The target is beta-hydroxyacyl-ACP dehydratase from Actinomycetes.

Target sequence: MTRPLEIGTAGIRKRIPHRYPIMLVDRVTELVPGERLTALKAVTCNEPWYRELPESAVDFAYPQVMVIESWCQAAGLLVTEREPNPSAPAGTVMLFGGMADIRFHREVFPGDVLEHRVRLLRAVSDAAIFEGESVVAGETVLEVGRVAVATRPATELTGAPA

Starting binder sequence: EIVKGDDYEVKLYESEDGKIITVEVKAKKWTSELFHLINKYFLKGKNILKKKLKKDEKSLSLKFNLEELPGGIILIAKFGAEKIN

Predicted structure:
């Protein structure tokens, strides 16, 4: 019987370069290498986009763009697991080539826990195709029909020689 | 449409054939204003595309990247339509 791998916050920081205020994955609860990953992001009142709201504010929906980014960071953890070589810190960056069949079903609010489910469909040398969804309390909030993800050495983005 | 501030720039534009709506946000540092700006223009780009969808173009395609780079923060969101078939 194979136990699913779990990755805590410290392990996430070793695998992807995201840091405060854009580290949007708290824990990996299930990792099946080369197949799928489930990750959690707790949504709280103490997020940067809630800073400096007027006292009269009544709309606390979590930005849809950040739900997508959070899901994409989870996908990045599945990619780095296949090639988990951060030999150069932040040595690989994720570039999303495209997402298809994107559907937002409901808003997410403080107190919700996003459960990102990511499944690998296909991998090629420097790119992978994923699908999945994000779920809150058993209800789908985001569907991702297909995502193409490219990975590149960070040196290419900085202009530094390889 | 181009909107500039001291520490950021937002571009929202259409492709030549009008089938892709692009939102680009560039900034030097994270601020609360930047987070709200990113959300505002992401939704604006998505909504502009939705208004242009034909009856046989119901799925949303998206190229999305939000990264910190040595020169600052970049968001790129490219919205397109997919046919149902």
């Amino acid at each position: 019987m194979t136990r699913p791998l779990e990755i805590g916050t410290a392990g996430i920081r070793k695998r992807i370069p995201h840091r405060y205020p854009i580290m949007l994955v708290d824990r990996v609860t299930e990792l099946v290498p080369g197949e799928r990953l489930t990750a959690l992001k707790a949504v709280t009142c103490n997020e940067p986009w809630y800073r400096e709201l007027p006292e009269s504010a009544v709309d606390f929906a979590y930005p849809q763009v950040m739900v997508i980014e959070s899901w994409c960071q989870a996908a990045g953890l599945l990619v780095t697991e296949r090639e988990p070589n951060p030999s150069a810190p932040a040595g690989t960056v994720m570039l999303f080539g495209g997402m298809a069949d994107i559907r937002f079903h409901r808003e997410v609010f403080p107190g919700d826990v996003l459960e990102h489910r990511v499944r690998l469909l296909r991998a090629v040398s420097d790119a992978a195709i994923f699908e999945g969804e994000s779920v809150v309390a058993g209800e789908t909030v985001l569907e991702v029909g297909r995502v193409a993800v490219a990975t590149r050495p960070a040196t290419e983005l900085t202009g530094a020689p390889a | 449409e181009i909107v500039k501030g001291d520490d950021y720039e937002v571009k929202l534009y259409e492709s030549e054939d009008g089938k892709i709506i692009t939102v680009e946000v560039k900034a030097k540092k994270w601020t609360s204003e930047l987070f709200h700006l990113i959300n505002k223009y992401f939704l604006k780009g998505k909504n502009i595309l939705k208004k242009k969808l034909k009856k046989d173009e119901k799925s949303l395609s998206l190229k999305f990247n939000l990264e910190e780079l040595p020169g600052g923060i970049i968001l790129i969101a490219k919205f397109g339509a997919e046919k149902i078939n």

All structures and binding effects here are computed rather than measured, so they may be mistaken.

Trial 1 changes the binder with I38Y, which is predicted to bind far worse. In the starting design, I38 sits on the binder's helix and rests against target V65. The tyrosine variant cannot be placed on the target reliably, perhaps because a large ring with a polar tip crowds a spot suited to a compact aliphatic group. The starting design remains the parent, the running best on which changes are made.

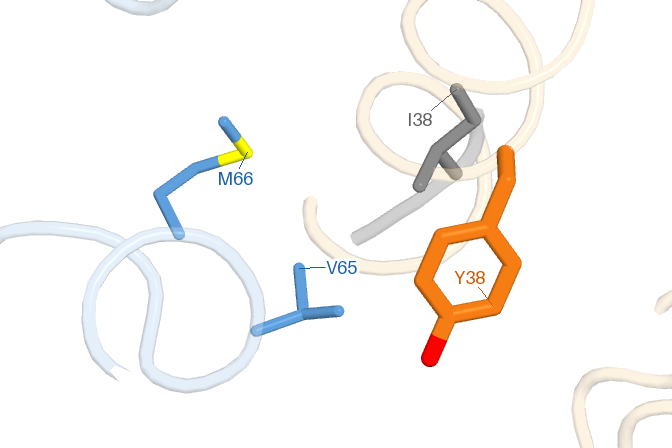
Close-up of I38Y near target V65 and M66, with the old side chain in gray, the new one in orange and target residues in blue. These views use one predicted model apiece and draw its polar contacts as dashes; some don't hold up in repeat predictions, and the text doesn't count them.

Trial 2, L62G/E67Q, is a predicted loss. Both positions lie on the binder's fourth strand. G62 keeps the backbone hydrogen bond to target M99 but loses the leucine's side-chain contact with it. Q67 bonds to the backbone of target M94, which E67 only grazes. Lost packing and a more flexible strand may outweigh that new bond, and the pair is dropped.

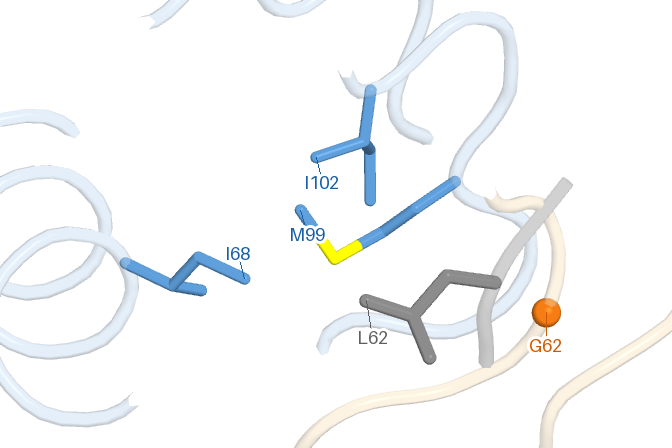
L62G shown with target I68, M99 and I102.

With L60V/L75F in trial 3, predicted affinity rises. On the fourth strand, V60 gives up the leucine's backbone bonds to target D101 and I102 and lies against M99 and A100 instead. On the fifth strand, F75 reaches target V65, whereas L75 has no lasting contact. Binder L62 also lets go of target M99, suggesting that the strand pairing shifts, and the helix gains contacts with target I22 and V65. Added nonpolar packing may explain the result, though neither change is tested alone. This becomes the parent.

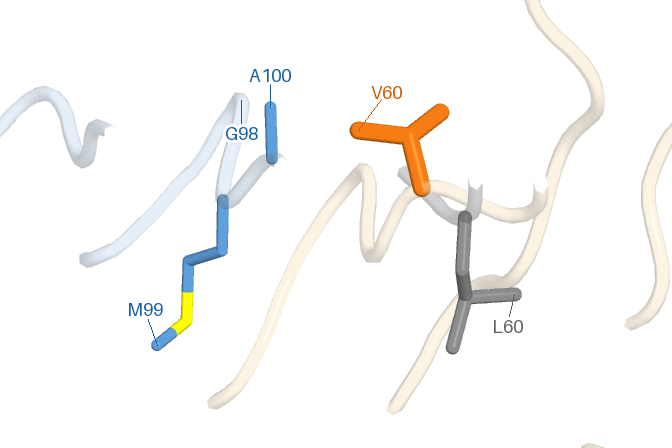
L60V beside target G98, M99 and A100, with the old binder laid onto the new pose.

Trial 4, F35S/L62Q, is strongly disfavored by the calculation. In the parent, the helix residue F35 fills a hydrophobic patch formed by target P21, I22, P48, W49 and M66, while L62 pairs through its backbone with target G98. The variant has no convincing bound position. Serine would leave the patch largely empty, a plausible cause, but glutamine may contribute too. The parent stands.

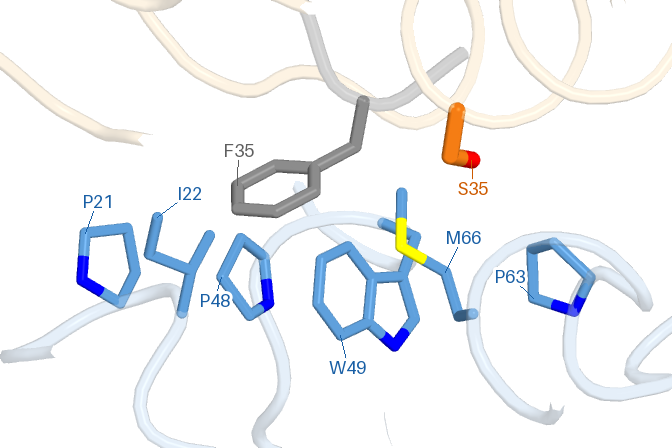
F35S among target P21, I22, P48, W49, P63 and M66.

Trial 5 makes S32Y/L66A and is predicted to bind much more weakly. S32, early in the helix, touches target R51 and bonds to its backbone. L66, on the fourth strand, lies against target M66 and E69. The variant's placement is uncertain, so crowding by tyrosine cannot be told apart from a gap left by alanine. Neither change is kept.

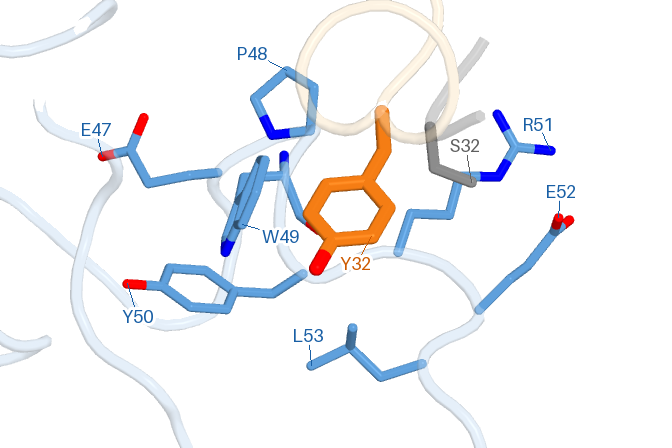
S32Y beside target residues E47 to L53, with the variant laid onto the parent's pose.

In trial 6, F42M/S61N brings a large predicted loss. The parent's F42 covers target V65 and I68 from the helix. Its S61, on the fourth strand, touches target M99 and makes backbone bonds with G98 and M99. No dependable pose emerges for the variant. Asparagine may suit the strand and its nonpolar neighbor poorly, but this pair alone cannot assign the cause. The parent is retained.

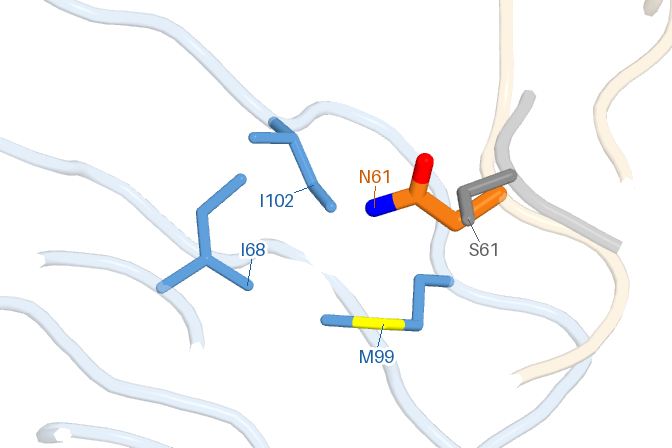
S61N near target I68, M99 and I102, with the variant laid onto the parent's pose.

Trial 7, K58N/F75Y, is predicted to bind worse. K58, on the fourth strand, forms a salt bridge with target D101 that the shorter, neutral asparagine does not replace. Y75 still meets target V65, though it brings a hydroxyl to a nonpolar contact. Binder N39 and V60 also lose their contacts with target V65 and A100, respectively. Either change could be responsible, and both are discarded.

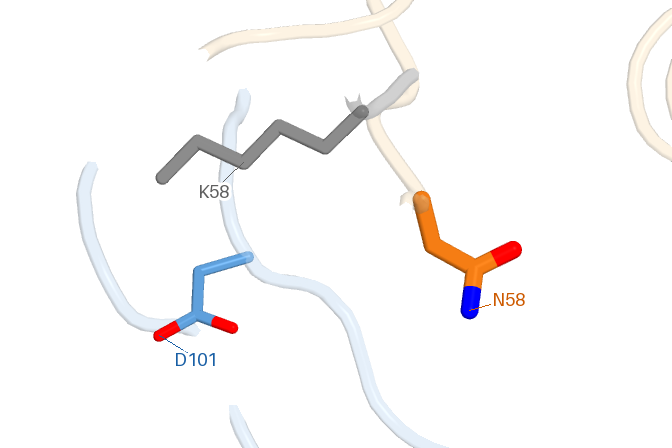
K58N shown with target D101.

Predicted affinity falls sharply with W30M/I74V in trial 8. In the loop before the helix, M30 still touches target P21 and I22, but with less surface than tryptophan offers. On the fifth strand, the shorter V74 no longer holds the contact I74 makes with target L157. Binder K46 also loses its bond to target Q64, and binder F64 leaves target M99. Thinner hydrophobic coverage may account for the loss, and the parent stays.

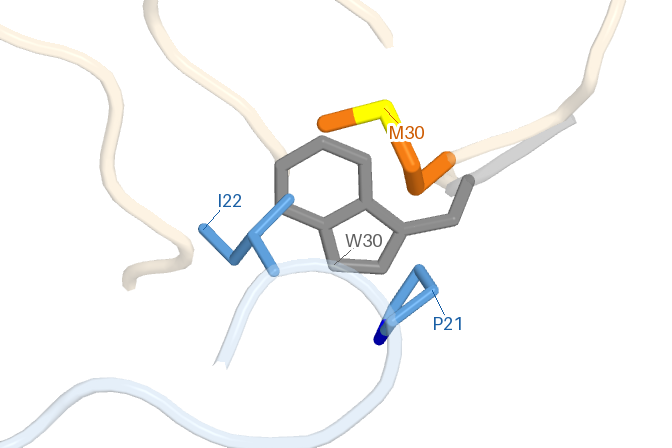
W30M against target P21 and I22.

Trial 9 is the single change S61L, which is predicted to bind more tightly. Leucine preserves this strand position's backbone bonds with target G98 and M99 and its contact with M99. A larger nonpolar side chain probably complements the methionine better than serine does. Elsewhere, binder F64 reaches target C72, while binder S32 loses its bond to the backbone of target R51. L61 is carried into the new parent.

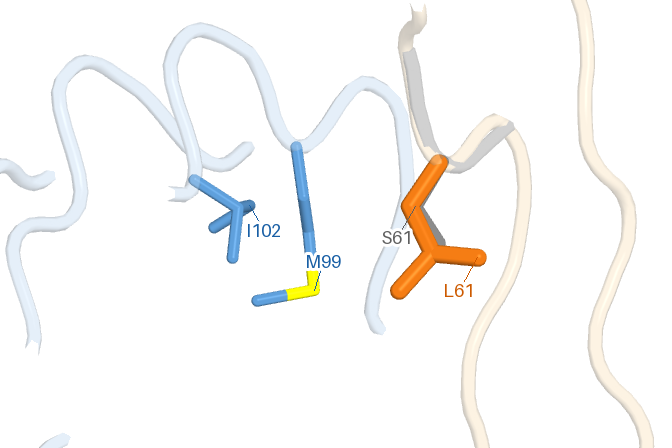
S61L next to target M99 and I102.

The calculation strongly disfavors E33L/L43F in trial 10. Both are helix positions at the fringe of the interface, with E33 just brushing target E52 and L43 just brushing target Q64. The variant has no reliable placement, which such faint contacts do not explain. An effect on the binder's own fold is possible. The parent is unchanged.

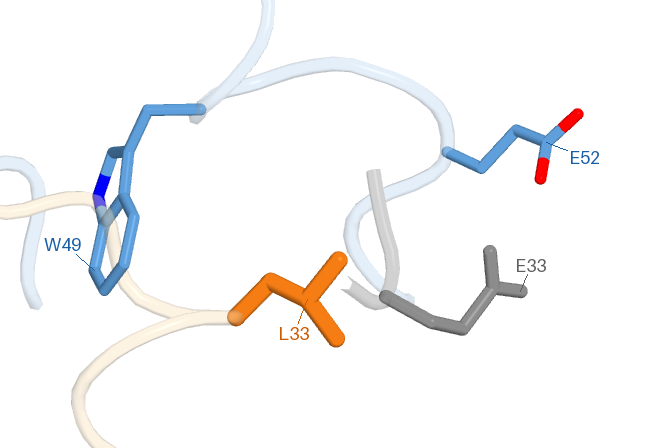
E33L near target W49 and E52, with the variant laid onto the parent's pose.

Trial 11, L66E, is predicted to bind far more weakly. The parent's L66 lies on the fourth strand against target E69, and the variant finds no convincing pose. Glutamate would replace a nonpolar contact with a negative charge beside another, so repulsion and the cost of burying a charge are likely reasons. L66 stays.

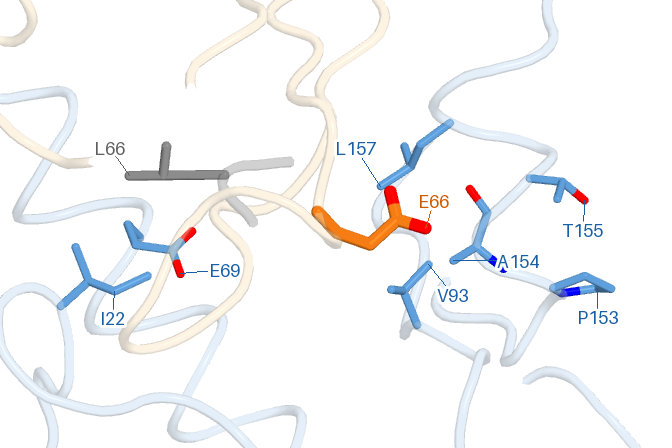
L66E with target I22, E69, V93 and L157, the variant laid onto the parent's pose.

Trial 12 combines E33L/L62K, for a large predicted loss. E33 on the helix hardly meets target E52, while L62 makes a backbone bond with target G98, and the variant's bound position is unresolved. E33L is shared with trial 10, which casts suspicion on it. However, every replacement of L62 so far has also come with a predicted loss, so lysine may matter as well. Both changes are dropped.

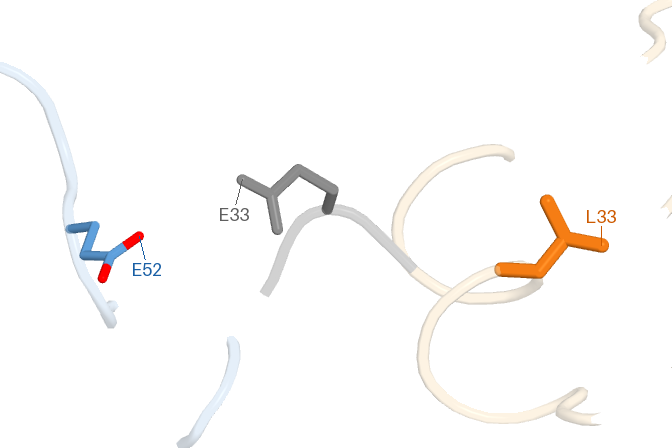
E33L beside target E52, with the variant laid onto the parent's pose.

F42G/E67Q, in trial 13, is predicted to bind worse. Glycine removes the helix's contact from this position to target V65 and I68, and nearby binder K46 loses its bond to target Q64. On the strand, Q67 lies against target V93 and L157 just as E67 does. Lost packing and glycine's poor fit in a helix seem the likelier causes, although E67Q also appears in the predicted loss of trial 2. The parent holds.

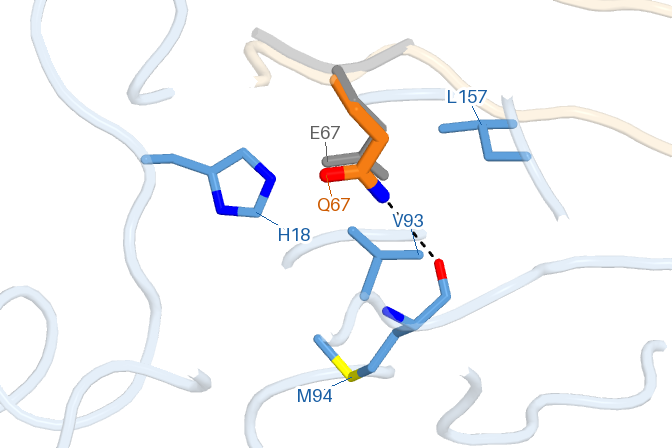
E67Q among target H18, V93, M94 and L157.

Trial 14, L66I/E67K, is favored by the calculation. I66 keeps the contact with target E69, and its branched side chain suits a strand. K67 gives up the glutamate's contact with target V93 but still lies along L157, and it bonds to the backbone of target M94 as binder N65 loses its own bond there. Binder L69 also gains a contact with target L157, while V60 leaves target A100. The end of the fourth strand may be better seated, but the credit belongs to the pair, which enters the new parent.

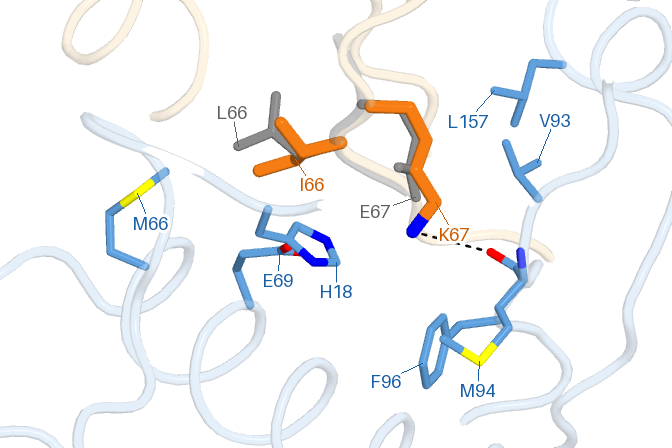
L66I/E67K with target H18, M66, E69, V93, M94, F96 and L157.

Predicted affinity falls with I74R in trial 15. On the fifth strand, I74 rests against target L157, whereas arginine only skims target P161. Binder L61 and L62 also lose their backbone bonds to target G98, and F35 loses target I22. Together with trial 8, this suggests that the position needs a nonpolar side chain large enough to reach the target leucine. I74 is kept.

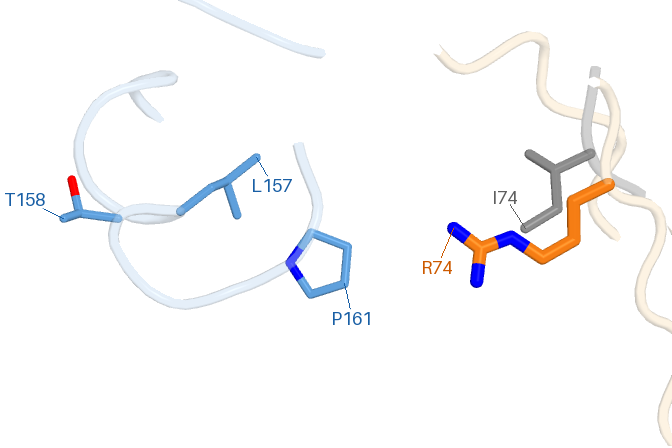
I74R near target L157, T158 and P161.

Trial 16, F42L/F75M, is predicted to bind much worse. In the parent, F42 on the helix and F75 on the fifth strand both meet target V65, and F42 also covers I68. The variant cannot be positioned with confidence. Both replacements are hydrophobic, so the trouble may lie in shape, or in removing both rings from the same patch at once. The parent stays.

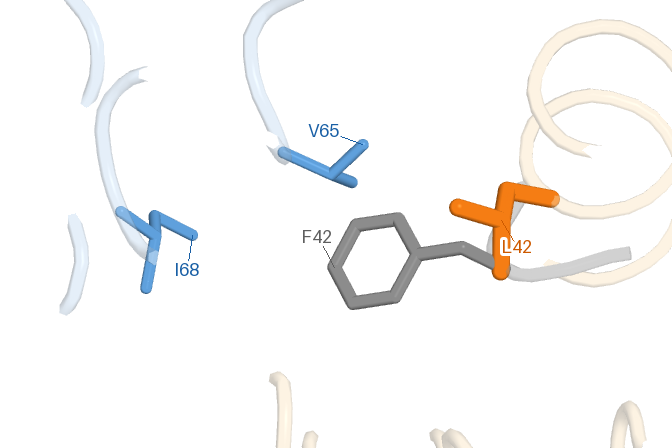
F42L shown with target V65 and I68.

With E33S/F42M on the helix, trial 17 leaves predicted affinity about the same. Neither E33 nor S33 holds a target contact, and M42 keeps target V65 while losing I68. Binder L61 picks up target I102, as binder F35 and L69 lose target I22 and L157, respectively. The ring at 42 thus appears dispensable here. That points toward S61N in trial 6 and toward F75M or the combination in trial 16, although trial 6 has a different parent. The pair is not adopted.

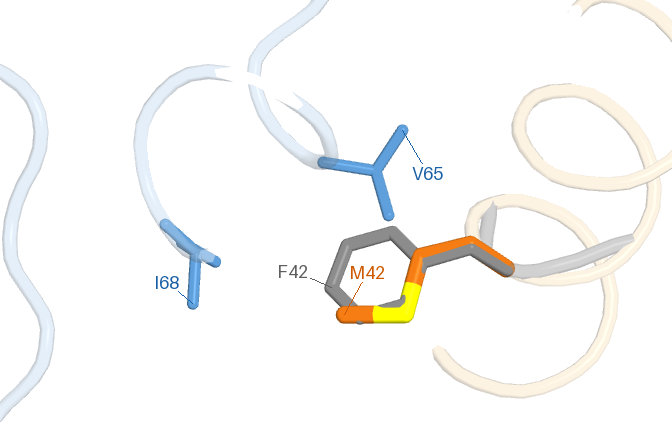
F42M against target V65 and I68.

Trial 18, L62I/N65F, is disfavored by the calculation. On the fourth strand, I62 loses the backbone bond to target G98 and only grazes F96 to G98. N65 touches target L95 and L157 and bonds to the backbone of F96, while F65 trades all of that for contact with target V93. Binder L61 loses its bond to target G98, and K67 leaves target M94 and L157. The pair seems to loosen the strand pairing and is not kept.

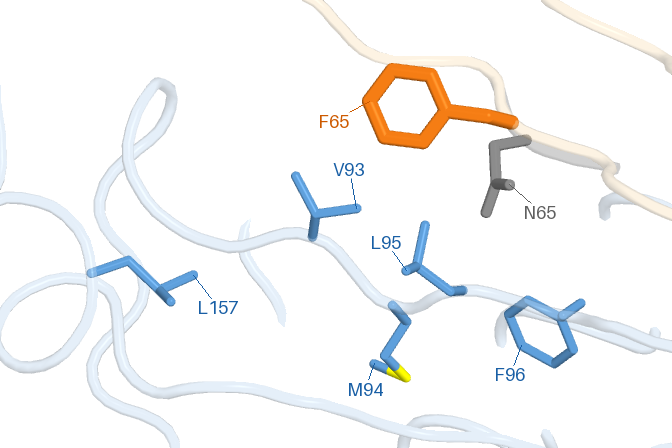
N65F among target V93, M94, L95, F96 and L157.

The best design overall comes from trial 14. It carries L60V/S61L/L66I/E67K/L75F and is predicted to bind far better than the start, with a confidently modelled interface.

Final binder sequence: EIVKGDDYEVKLYESEDGKIITVEVKAKKWTSELFHLINKYFLKGKNILKKKLKKDEKSVLLKFNIKELPGGIIFIAKFGAEKIN

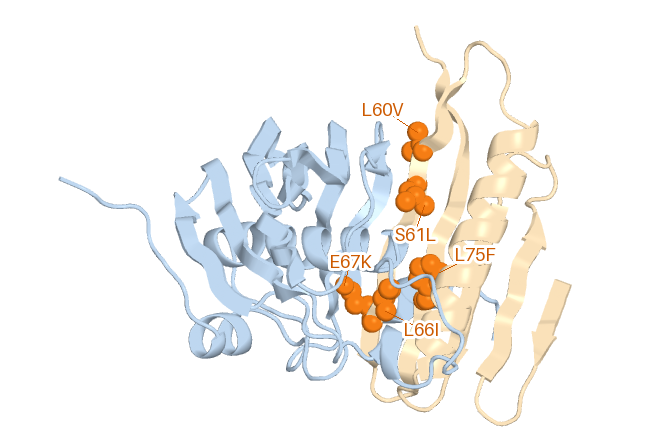
The whole final complex, with the target in pale blue, the binder in pale orange and side chains that differ from the start as orange spheres.

The predictions favor a binder that covers the target's hydrophobic surface with a helix and pairs a strand with target M94 to M99. On the helix side, they favor large aromatics at binder 30 and 35 over target P21 and I22, with F35 also reaching P48 and M66. Target V65 is best served by compact I38, phenylalanine at 75 and phenylalanine or methionine at 42. Binder H36 and N39 meet target W49 but are never varied.

Along the paired strand, the predictions favor valine at binder 60, leucine at 61 against target M99, and keeping L62 and N65, with F64 lying across target V65, I68 and M99. They favor an aliphatic residue at 66, lysine at 67 and isoleucine at 74 against target L157. Binder K58 and E82 supply salt bridges to target D101 and R146.

The clearest things to avoid, each a predicted loss on its own, are tyrosine at binder 38, glutamate at 66 beside target E69, and arginine at 74. Paired changes also argue, less firmly, against shrinking the side chain at 30 or 35, replacing L62, or putting leucine at 33, asparagine at 61 or glycine at 42.